# Antibody replacements against a Rhodococcus UspA domain

The target is a UspA domain-containing protein from Rhodococcus.

Target sequence: MSVAVIYEHTDEGEVALQAAAGTVDPSENLQILTTWSGSSAAGAHQAEHDAVHASVSAALPNNTSWHLDLVDPTEDPTGALITRIAELAPRLLVLGTRHRSALGKMILGRPQQRLLLEVDQPVLVVKPGRN

Starting antibody Fv, numbered sequentially along each chain: VH: QVQLQESGAELVRPGASVKLSCKASGYTFTYYFMNWVKQRPGQGLEWIGNILPHLGKINYNQKFKDKATLTVDKSSNTAYIQLSSPTSEDSAVYYCTRRDNYLDYWGQGTTLTVSA VL: DIQLTQSPALMSASPGEKVTMTCSASSSVGRMYWYQQKPRSSPKPWIYLASKLASGVPARFSGSGSGTSYSLTISSMEAEDAATYYCQQIYSAIWTFGGGTKLELK

Modelled complex:
Amino acid sequence: MSVAVIYEHTDEGEVALQAAAGTVDPSENLQILTTWSGSSAAGAHQAEHDAVHASVSAALPNNTSWHLDLVDPTEDPTGALITRIAELAPRLLVLGTRHRSALGKMILGRPQQRLLLEVDQPVLVVKPGRN
Amino acid sequence: QVQLQESGAELVRPGASVKLSCKASGYTFTYYFMNWVKQRPGQGLEWIGNILPHLGKINYNQKFKDKATLTVDKSSNTAYIQLSSPTSEDSAVYYCTRRDNYLDYWGQGTTLTVSA
Amino acid sequence: DIQLTQSPALMSASPGEKVTMTCSASSSVGRMYWYQQKPRSSPKPWIYLASKLASGVPARFSGSGSGTSYSLTISSMEAEDAATYYCQQIYSAIWTFGGGTKLELK
């Protein structure tokens, strides 16, 4: 089947991506999801795809089976991701936190909270290291 | 439009090191792994290895680790494969190919002939 | 290394015939990738993730399978489909291709 991960170009997003790669079974595919800006500027989709691809390629082992999906954001980018996750029907969704509080507690942003509440799949929330 | 332009056919003597090139255009060269694939008649396709120019990250098929050296020139958007001590077994077509989700764009191939 | 065995090595089909070729892996792989190669040309991506068509691939092509057994099907043969088809896996650290199935127009 597949494992899905929400890609964010942050240290937390990189950690989530690595954790997702560590949980995917060897026979499974890693579905890497993000939205793109939706900009009408010429070449914007390709340029954003190139940038995310560089980060994913740097982070993942050569033998990880993965697919990068730049989902159209619509007026509701989080909703677009939820819809795509429902279509993919992964066995697990992996997402990162934004950061930790001064007391070391993880902090979920509004998009992550909505994903946690609205997807039907099990969710693995990956915590950043403590400061 | 992504394009991968490979160097022209080569005829070399056994033992004479050879370096093949692949010039990329139409995308951000440094952000994608460039792969090299060998094709001999009757042998099908063999993956040699790849290189991510941005960070210099390289993966080799162990079979080719002592035969091939992968390099890039980021300023000219060019990937290279150097073959050490070539023998007749190295006579083949060599393709460069970009990885996105799969090997999506391929060069036209460079024929290497190593005279016996 | 994971060996990929394609069957048959050579086949022919008349226009309009259904074509099915197989790729068998020596151990379970996550997905299968397929490439089309015509004479004097480089391979072109054809099918990815076992069943998804690459850009520009006609809808008469389909792919299926899981585990160790995968197939490529052409619902109705056309002259332009005559080519060699290779399967590929990236499950292991060392990527491998099948030996190819050469499809000829009858």
């Amino acid at each position: 089947m597949s494992v899905a991960v929400i890609y964010e170009h942050t240290d937390e997003g990189e950690v989530a991506l690595q954790a997702a790669a560590g949980t995917v079974d060897p026979s499974e595919n890693l579905q890497i999801l993000t939205t793109w800006s939706g900009s009408s500027a010429a070449g914007a989709h390709q340029a954003e795809h190139d940038a995310v691809h560089a980060s994913v390629s740097a982070a993942l082992p050569n033998n990880t089976s993965w697919h990068l999906d730049l989902v159209d954001p619509t007026e509701d980018p989080t909703g677009a991701l939820i819809t795509r996750i429902a279509e993919l029907a992964p066995r697990l969704l992996v997402l990162g936190t934004r950061h930790r509080s001064a007391l070391g507690k993880m902090i979920l942003g509004r998009p992550q909270q909505r994903l946690l509440l609205e997807v039907d799949q099990p969710v693995l929330v990956v915590k950043p290291g403590r400061n | 439009q992504v394009q991968l332009q490979e160097s022209g056919a080569e005829l070399v003597r056994p033992g004479a090191s050879v370096k093949l090139s692949c010039k990329a255009s139409g995308y951000t060269f440094t952000y994608y792994f460039m792969n090299w694939v060998k094709q001999r008649p009757g042998q099908g396709l063999e993956w040699i290895g790849n290189i991510l120019p941005h960070l210099g990250k390289i993966n080799y098929n162990q079979k080719f680790k002592d035969k091939a050296t992968l390099t890039v020139d980021k300023s000219s958007n060019t990937a290279y494969i150097q073959l050490s001590s070539p023998t007749s077994e190295d006579s083949a077509v060599y393709y460069c190919t970009r990885r996105d989700n799969y090997l999506d764009y391929w060069g036209q191939g460079t024929t290497l002939t190593v005279s016996a | 290394d994971i060996q990929l065995t394609q069957s048959p090595a050579l086949m022919s089909a008349s226009p309009g015939e259904k074509v099915t070729m197989t790729c068998s892996a020596s151990s379970s792989v996550g997905r299968m990738y397929w490439y089309q190669q015509k004479p004097r040309s480089s391979p072109k991506p054809w099918i990815y993730l076992a069943s998804k068509l690459a850009s520009g691939v006609p809808a008469r092509f389909s792919g299926s399978g899981s585990g160790t057994s995968y197939s490529l099907t052409i619902s109705s043969m056309e002259a332009e489909d005559a080519a060699t088809y290779y399967c590929q896996q990236i499950y292991s650290a060392i990527w491998t291709f099948g030996g190819g199935t050469k499809l000829e127009l009858k």

All structures and binding effects here come from computer modelling, not from measurement.

## Step 1: light I90T

Light I90, in CDR-L3, only brushes target N62, N63, T64 and S65. Replacing it with threonine is predicted to be neutral, so the starting design remains the incumbent.

T90 still grazes target N62 and N63. Elsewhere, light R31 comes to rest against target S65, while heavy R99 loses its contacts with target H53 and W66. This position apparently tolerates a smaller, polar side chain.

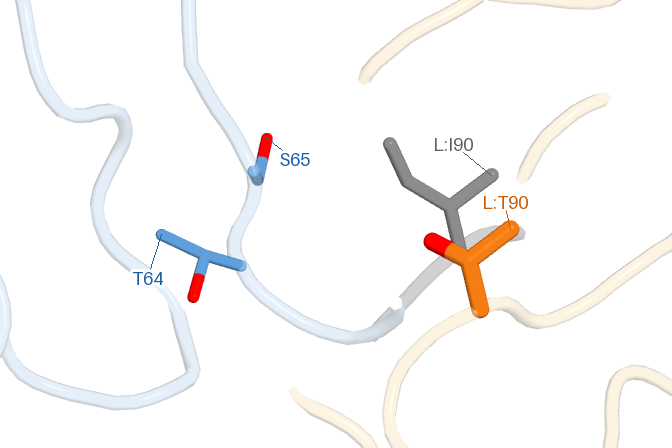
Light I90T beside target T64 and S65, with the old side chain in gray, the new one in orange and target residues in blue. Each close-up shows one of several predicted models, with close polar atoms joined by dashes; a bond that most other predictions lack is treated as absent in the text.

## Step 2: heavy T30A

Heavy T30 lies in CDR-H1 and has no consistent contact with the target. The predicted effect of alanine is positive, and this design becomes the incumbent.

A30 does not engage the target either, so contacts cannot explain the gain. An indirect effect on the loop is possible, since nearby heavy T28, Y31 and Y32 all lie against the target's helix at D50.

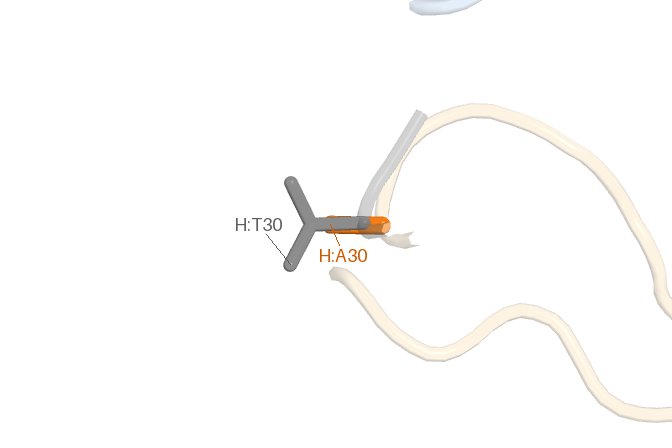
Heavy T30A, with no target residue close enough to draw.

## Step 3: light V29Y

Light V29, in CDR-L1, makes no lasting contact with the target. Tyrosine here underperforms badly in silico and is dropped.

The variant cannot be placed reliably on the target. This position commonly points inward and anchors CDR-L1, so a large ring may distort the loop.

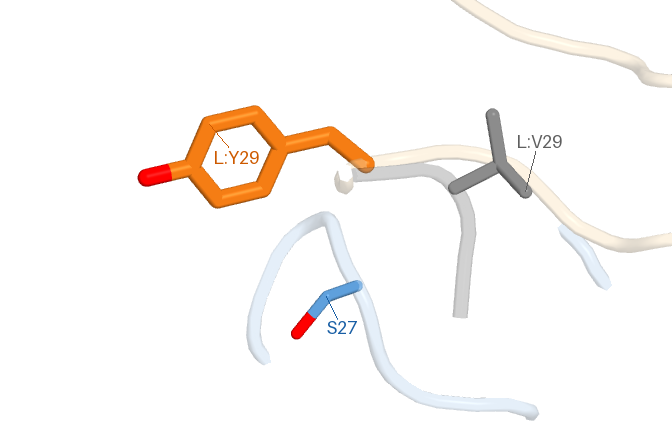
Light V29Y laid onto the earlier design's pose, near target S27.

## Step 4: heavy H54K

Heavy H54 sits in CDR-H2, out of steady contact with the target. With lysine, predicted affinity is about the same, and the incumbent stays.

K54 finds no regular partner either, which probably leaves its positive charge facing solvent.

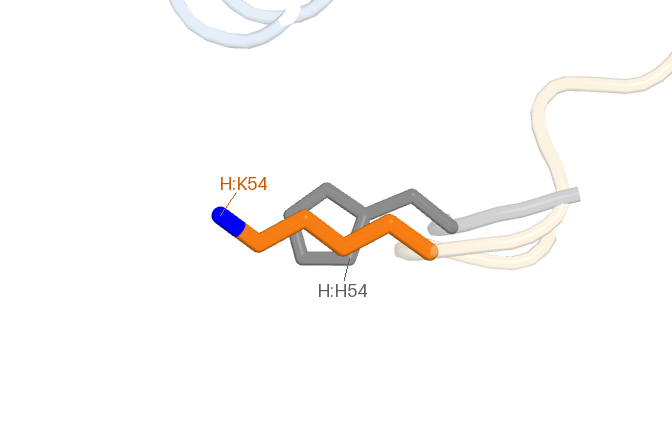
Heavy H54K, with no target residue within drawing range.

## Step 5: heavy D100F

Heavy D100, in CDR-H3, hydrogen-bonds to target H49 and H53 and rests against H49. Phenylalanine is predicted to be deleterious, so D100 is kept.

F100 still lies against target H49 and bonds to H53 through its backbone, but its ring cannot replace the side-chain hydrogen bonding. Heavy K57, R99 and N101 gain contacts, while heavy T28 and light L49 lose some. The likely lesson is that these histidines favor a carboxylate over hydrophobic bulk.

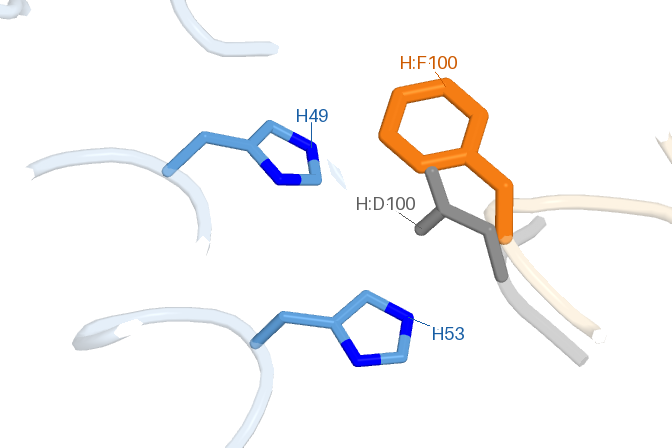
Heavy D100F with target H49 and H53.

## Step 6: light W95S

Light W95, in CDR-L3, presses against target N62. The serine variant is far inferior by the score and is discarded.

No dependable binding arrangement emerges. Heavy W47, N50 and N59 also meet target N62 in the starting design, so the tryptophan probably forms one wall of a pocket shared between the chains. Serine is too small to stand in for that wall.

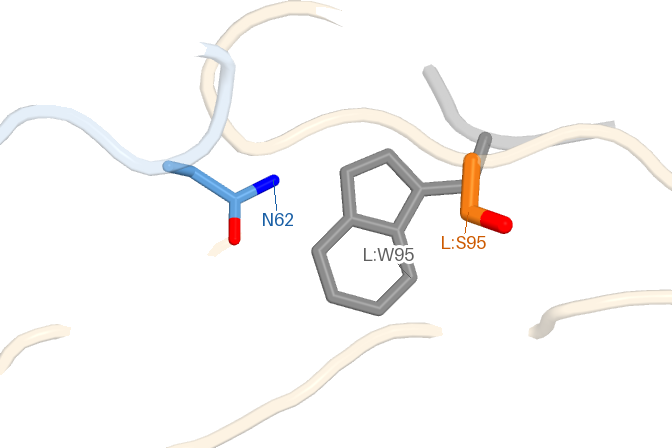
Light W95S laid onto the earlier design's pose, beside target N62.

## Step 7: heavy R99K

Heavy R99, in CDR-H3, lies against target W66 and hydrogen-bonds to target H53 through its backbone. Lysine has a strongly negative predicted effect, and arginine stays.

The model no longer settles on a clear complex, although the charge is preserved. Arginine's flat guanidinium group may stack and hydrogen-bond in ways that lysine cannot. Because step 1 loses both R99 contacts without penalty, the residue may also support the antibody's own loop structure.

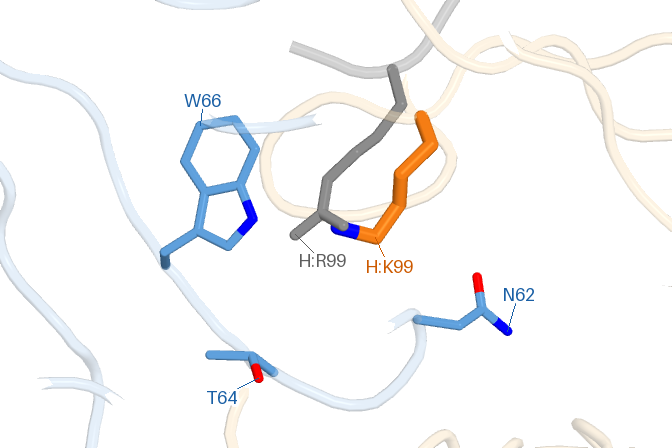
Heavy R99K with target N62, T64 and W66.

## Step 8: light R31S

Light R31, in CDR-L1, makes only glancing contact with target S27 and S65. Serine outperforms it in silico by a wide margin, giving a new incumbent that also carries heavy T30A.

S31 itself merely grazes target N29, but its neighbor, light G30, now forms backbone hydrogen bonds to target S27 and N29. Heavy R99 adds a bond to the backbone of target W66. A few contacts disappear, including that of heavy Y32 with target Q46. Removing the long arginine plausibly lets CDR-L1 sit closer to the target's loop.

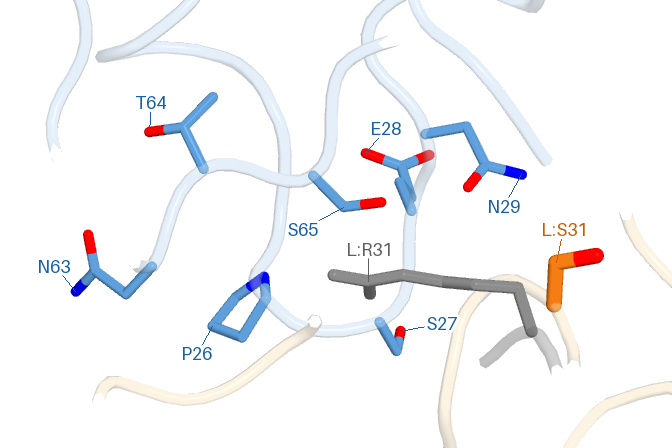
Light R31S near target P26 to N29 and N63 to S65.

## Step 9: heavy N101R

Heavy N101, in CDR-H3, rests on target H67 and hydrogen-bonds both to it and to the backbone of target L68. With arginine, predicted affinity is much lower, so the replacement is rejected.

R101 still touches target H67 but makes neither hydrogen bond. Heavy R99 also loses its bonds to target H53 and W66, and heavy D100 its bond to target H49. A short amide seems to fit this target strand, whereas the longer side chain probably displaces much of CDR-H3.

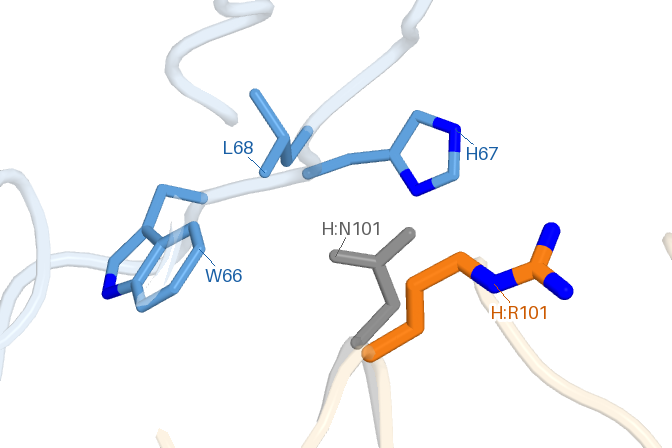
Heavy N101R with target W66, H67 and L68.

## Step 10: light Y91M

In the incumbent, light Y91 of CDR-L3 lies against target E28, N29 and S65 and hydrogen-bonds to the last two. Methionine is predicted to be neutral and is not adopted.

M91 contacts target P26, S27, E28 and S65 without those hydrogen bonds, and light G30 loses its bond to target N29. Either the new packing compensates or the lost bonds contribute little.

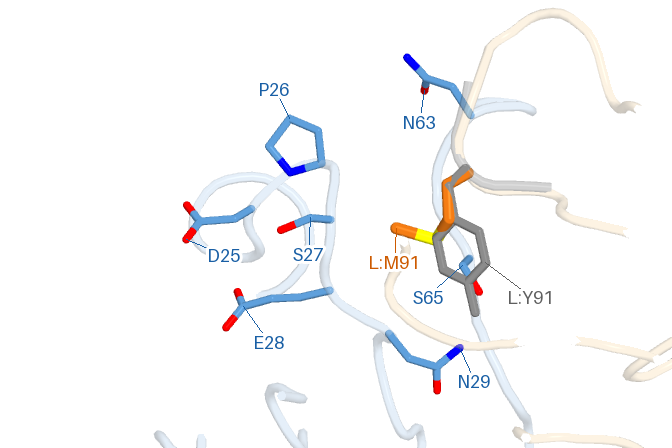
Light Y91M near target D25 to N29, N63 and S65.

## Step 11: light L49G

Light L49, in CDR-L2, leans on target H67. Glycine is about equal by the score, leaving the incumbent in place.

G49 hardly reaches target H67. New hydrogen bonds join heavy Y31 to target S57, heavy Y32 to target Q46 and light Y33 to target S65, while heavy R99 loses its bond to target W66. The leucine contact appears dispensable, perhaps because the interface can readjust.

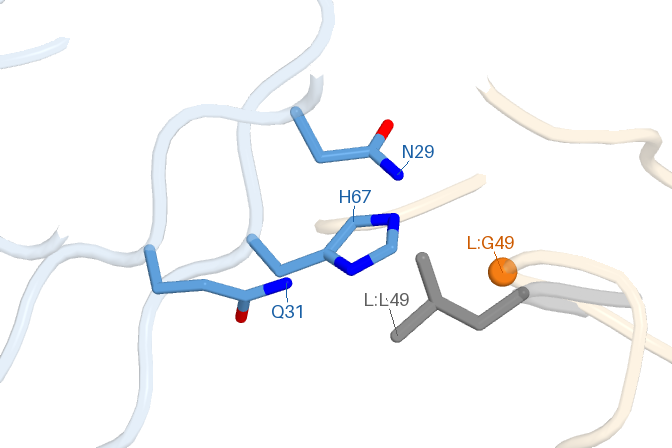
Light L49G with target N29, Q31 and H67.

## Step 12: heavy D100E

Heavy D100 is the CDR-H3 aspartate that bonds to target H49 and H53. Lengthening it to glutamate leaves predicted affinity essentially unchanged, and aspartate is retained.

E100 hydrogen-bonds to target H49 and, through its backbone, to H53, although heavy R99 loses its own bond to H53. Set beside phenylalanine in step 5, this suggests that the carboxylate matters more than its exact reach.

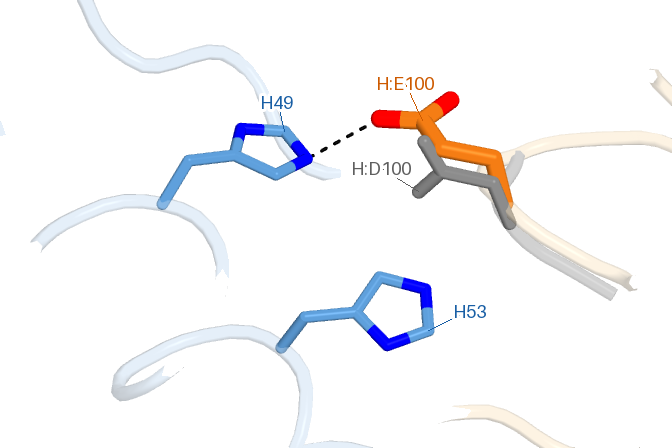
Heavy D100E with target H49 and H53.

## Step 13: light G30H

Light G30, in CDR-L1, uses its backbone to hydrogen-bond to target N29 and to the backbone of target S27. Histidine underperforms in silico, so glycine stays.

H30 lies against target S27, E28 and S65, but both backbone bonds are gone, as are those from light Y91 to target N29 and heavy R99 to target W66. Glycine probably permits a close approach or backbone shape that histidine prevents.

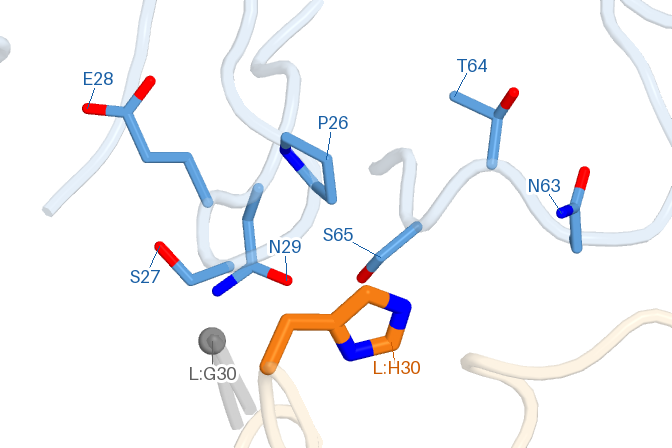
Light G30H near target P26 to N29 and N63 to S65.

## Step 14: light L49Y

Light L49 in CDR-L2 still has target H67 as its partner. The predicted effect of tyrosine is negligible, and the incumbent is unchanged.

Y49 instead rests against target N29 and Q31 and hydrogen-bonds to both. Since glycine, leucine and tyrosine fare alike, this position seems to contribute little, even when it gains hydrogen bonds.

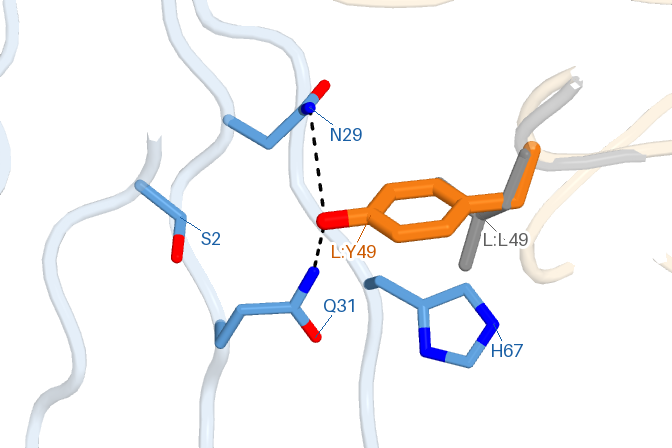
Light L49Y with target S2, N29, Q31 and H67.

## Step 15: light I90L and light Y91D

In CDR-L3, light I90 now rests on target S65, while light Y91 contacts target E28, N29 and S65, hydrogen-bonding to the last two. Together, leucine at 90 and aspartate at 91 are predicted to be beneficial, and both enter the incumbent.

L90 skims target N62, T64 and S65, and D91 only brushes target P26 to E28, N63 and S65. Light G30 loses its bond to target N29. These sparser contacts do not explain the gain, and neither replacement can be credited alone because neither is tested separately.

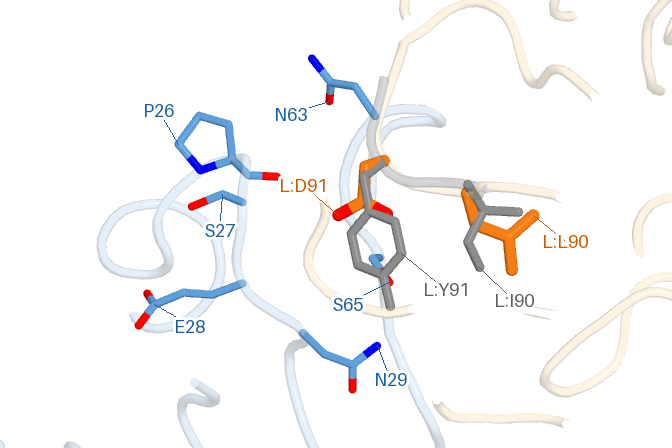
Light I90L and Y91D near target P26 to N29, N63 and S65.

## The resulting design

The best design carries heavy T30A and light R31S, I90L and Y91D. It is far superior to the start by the score, and its interface is modelled with confidence.

Final sequence: VH: QVQLQESGAELVRPGASVKLSCKASGYTFAYYFMNWVKQRPGQGLEWIGNILPHLGKINYNQKFKDKATLTVDKSSNTAYIQLSSPTSEDSAVYYCTRRDNYLDYWGQGTTLTVSA VL: DIQLTQSPALMSASPGEKVTMTCSASSSVGSMYWYQQKPRSSPKPWIYLASKLASGVPARFSGSGSGTSYSLTISSMEAEDAATYYCQQLDSAIWTFGGGTKLELK

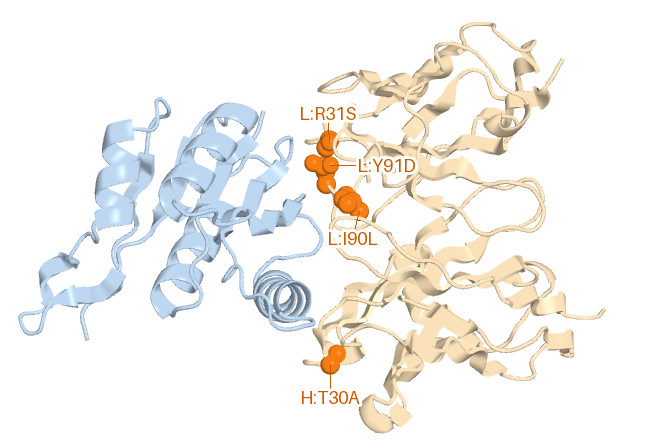
The whole final complex, with the target in pale blue, the antibody in pale orange and side chains that differ from the start as orange spheres.

## What the predictions favor against this target

The heavy chain carries most of the modelled interface. Heavy T28, Y31 and Y32 meet the target's helix around D50 to A54, and heavy F33, L52, L55 and K57 cover target S57 to L60. These positions are untested, so their importance is inferred from contacts alone.

In CDR-H3, the predictions favor arginine at heavy 99 against target W66, a carboxylate at heavy 100 beside target H49 and H53, and asparagine at heavy 101 along target H67 and L68. Target N62 is enclosed by heavy W47, N50 and N59 and light A93 and W95, with the large ring at light 95 strongly preferred to serine.

Near target S27, small residues are favored: glycine at light 30 and serine at light 31. Alanine at heavy 30 and the pair light L90 and D91 help for reasons the contacts leave open, while heavy 54 and light 49 tolerate the replacements tried.

The predictions argue against added bulk at light 29 to 31, shrinking light W95, and lysine, phenylalanine or arginine at heavy 99, 100 or 101, respectively. They favor preserving the polar fit of CDR-H3 and leaving CDR-L1 room to approach the target's backbone.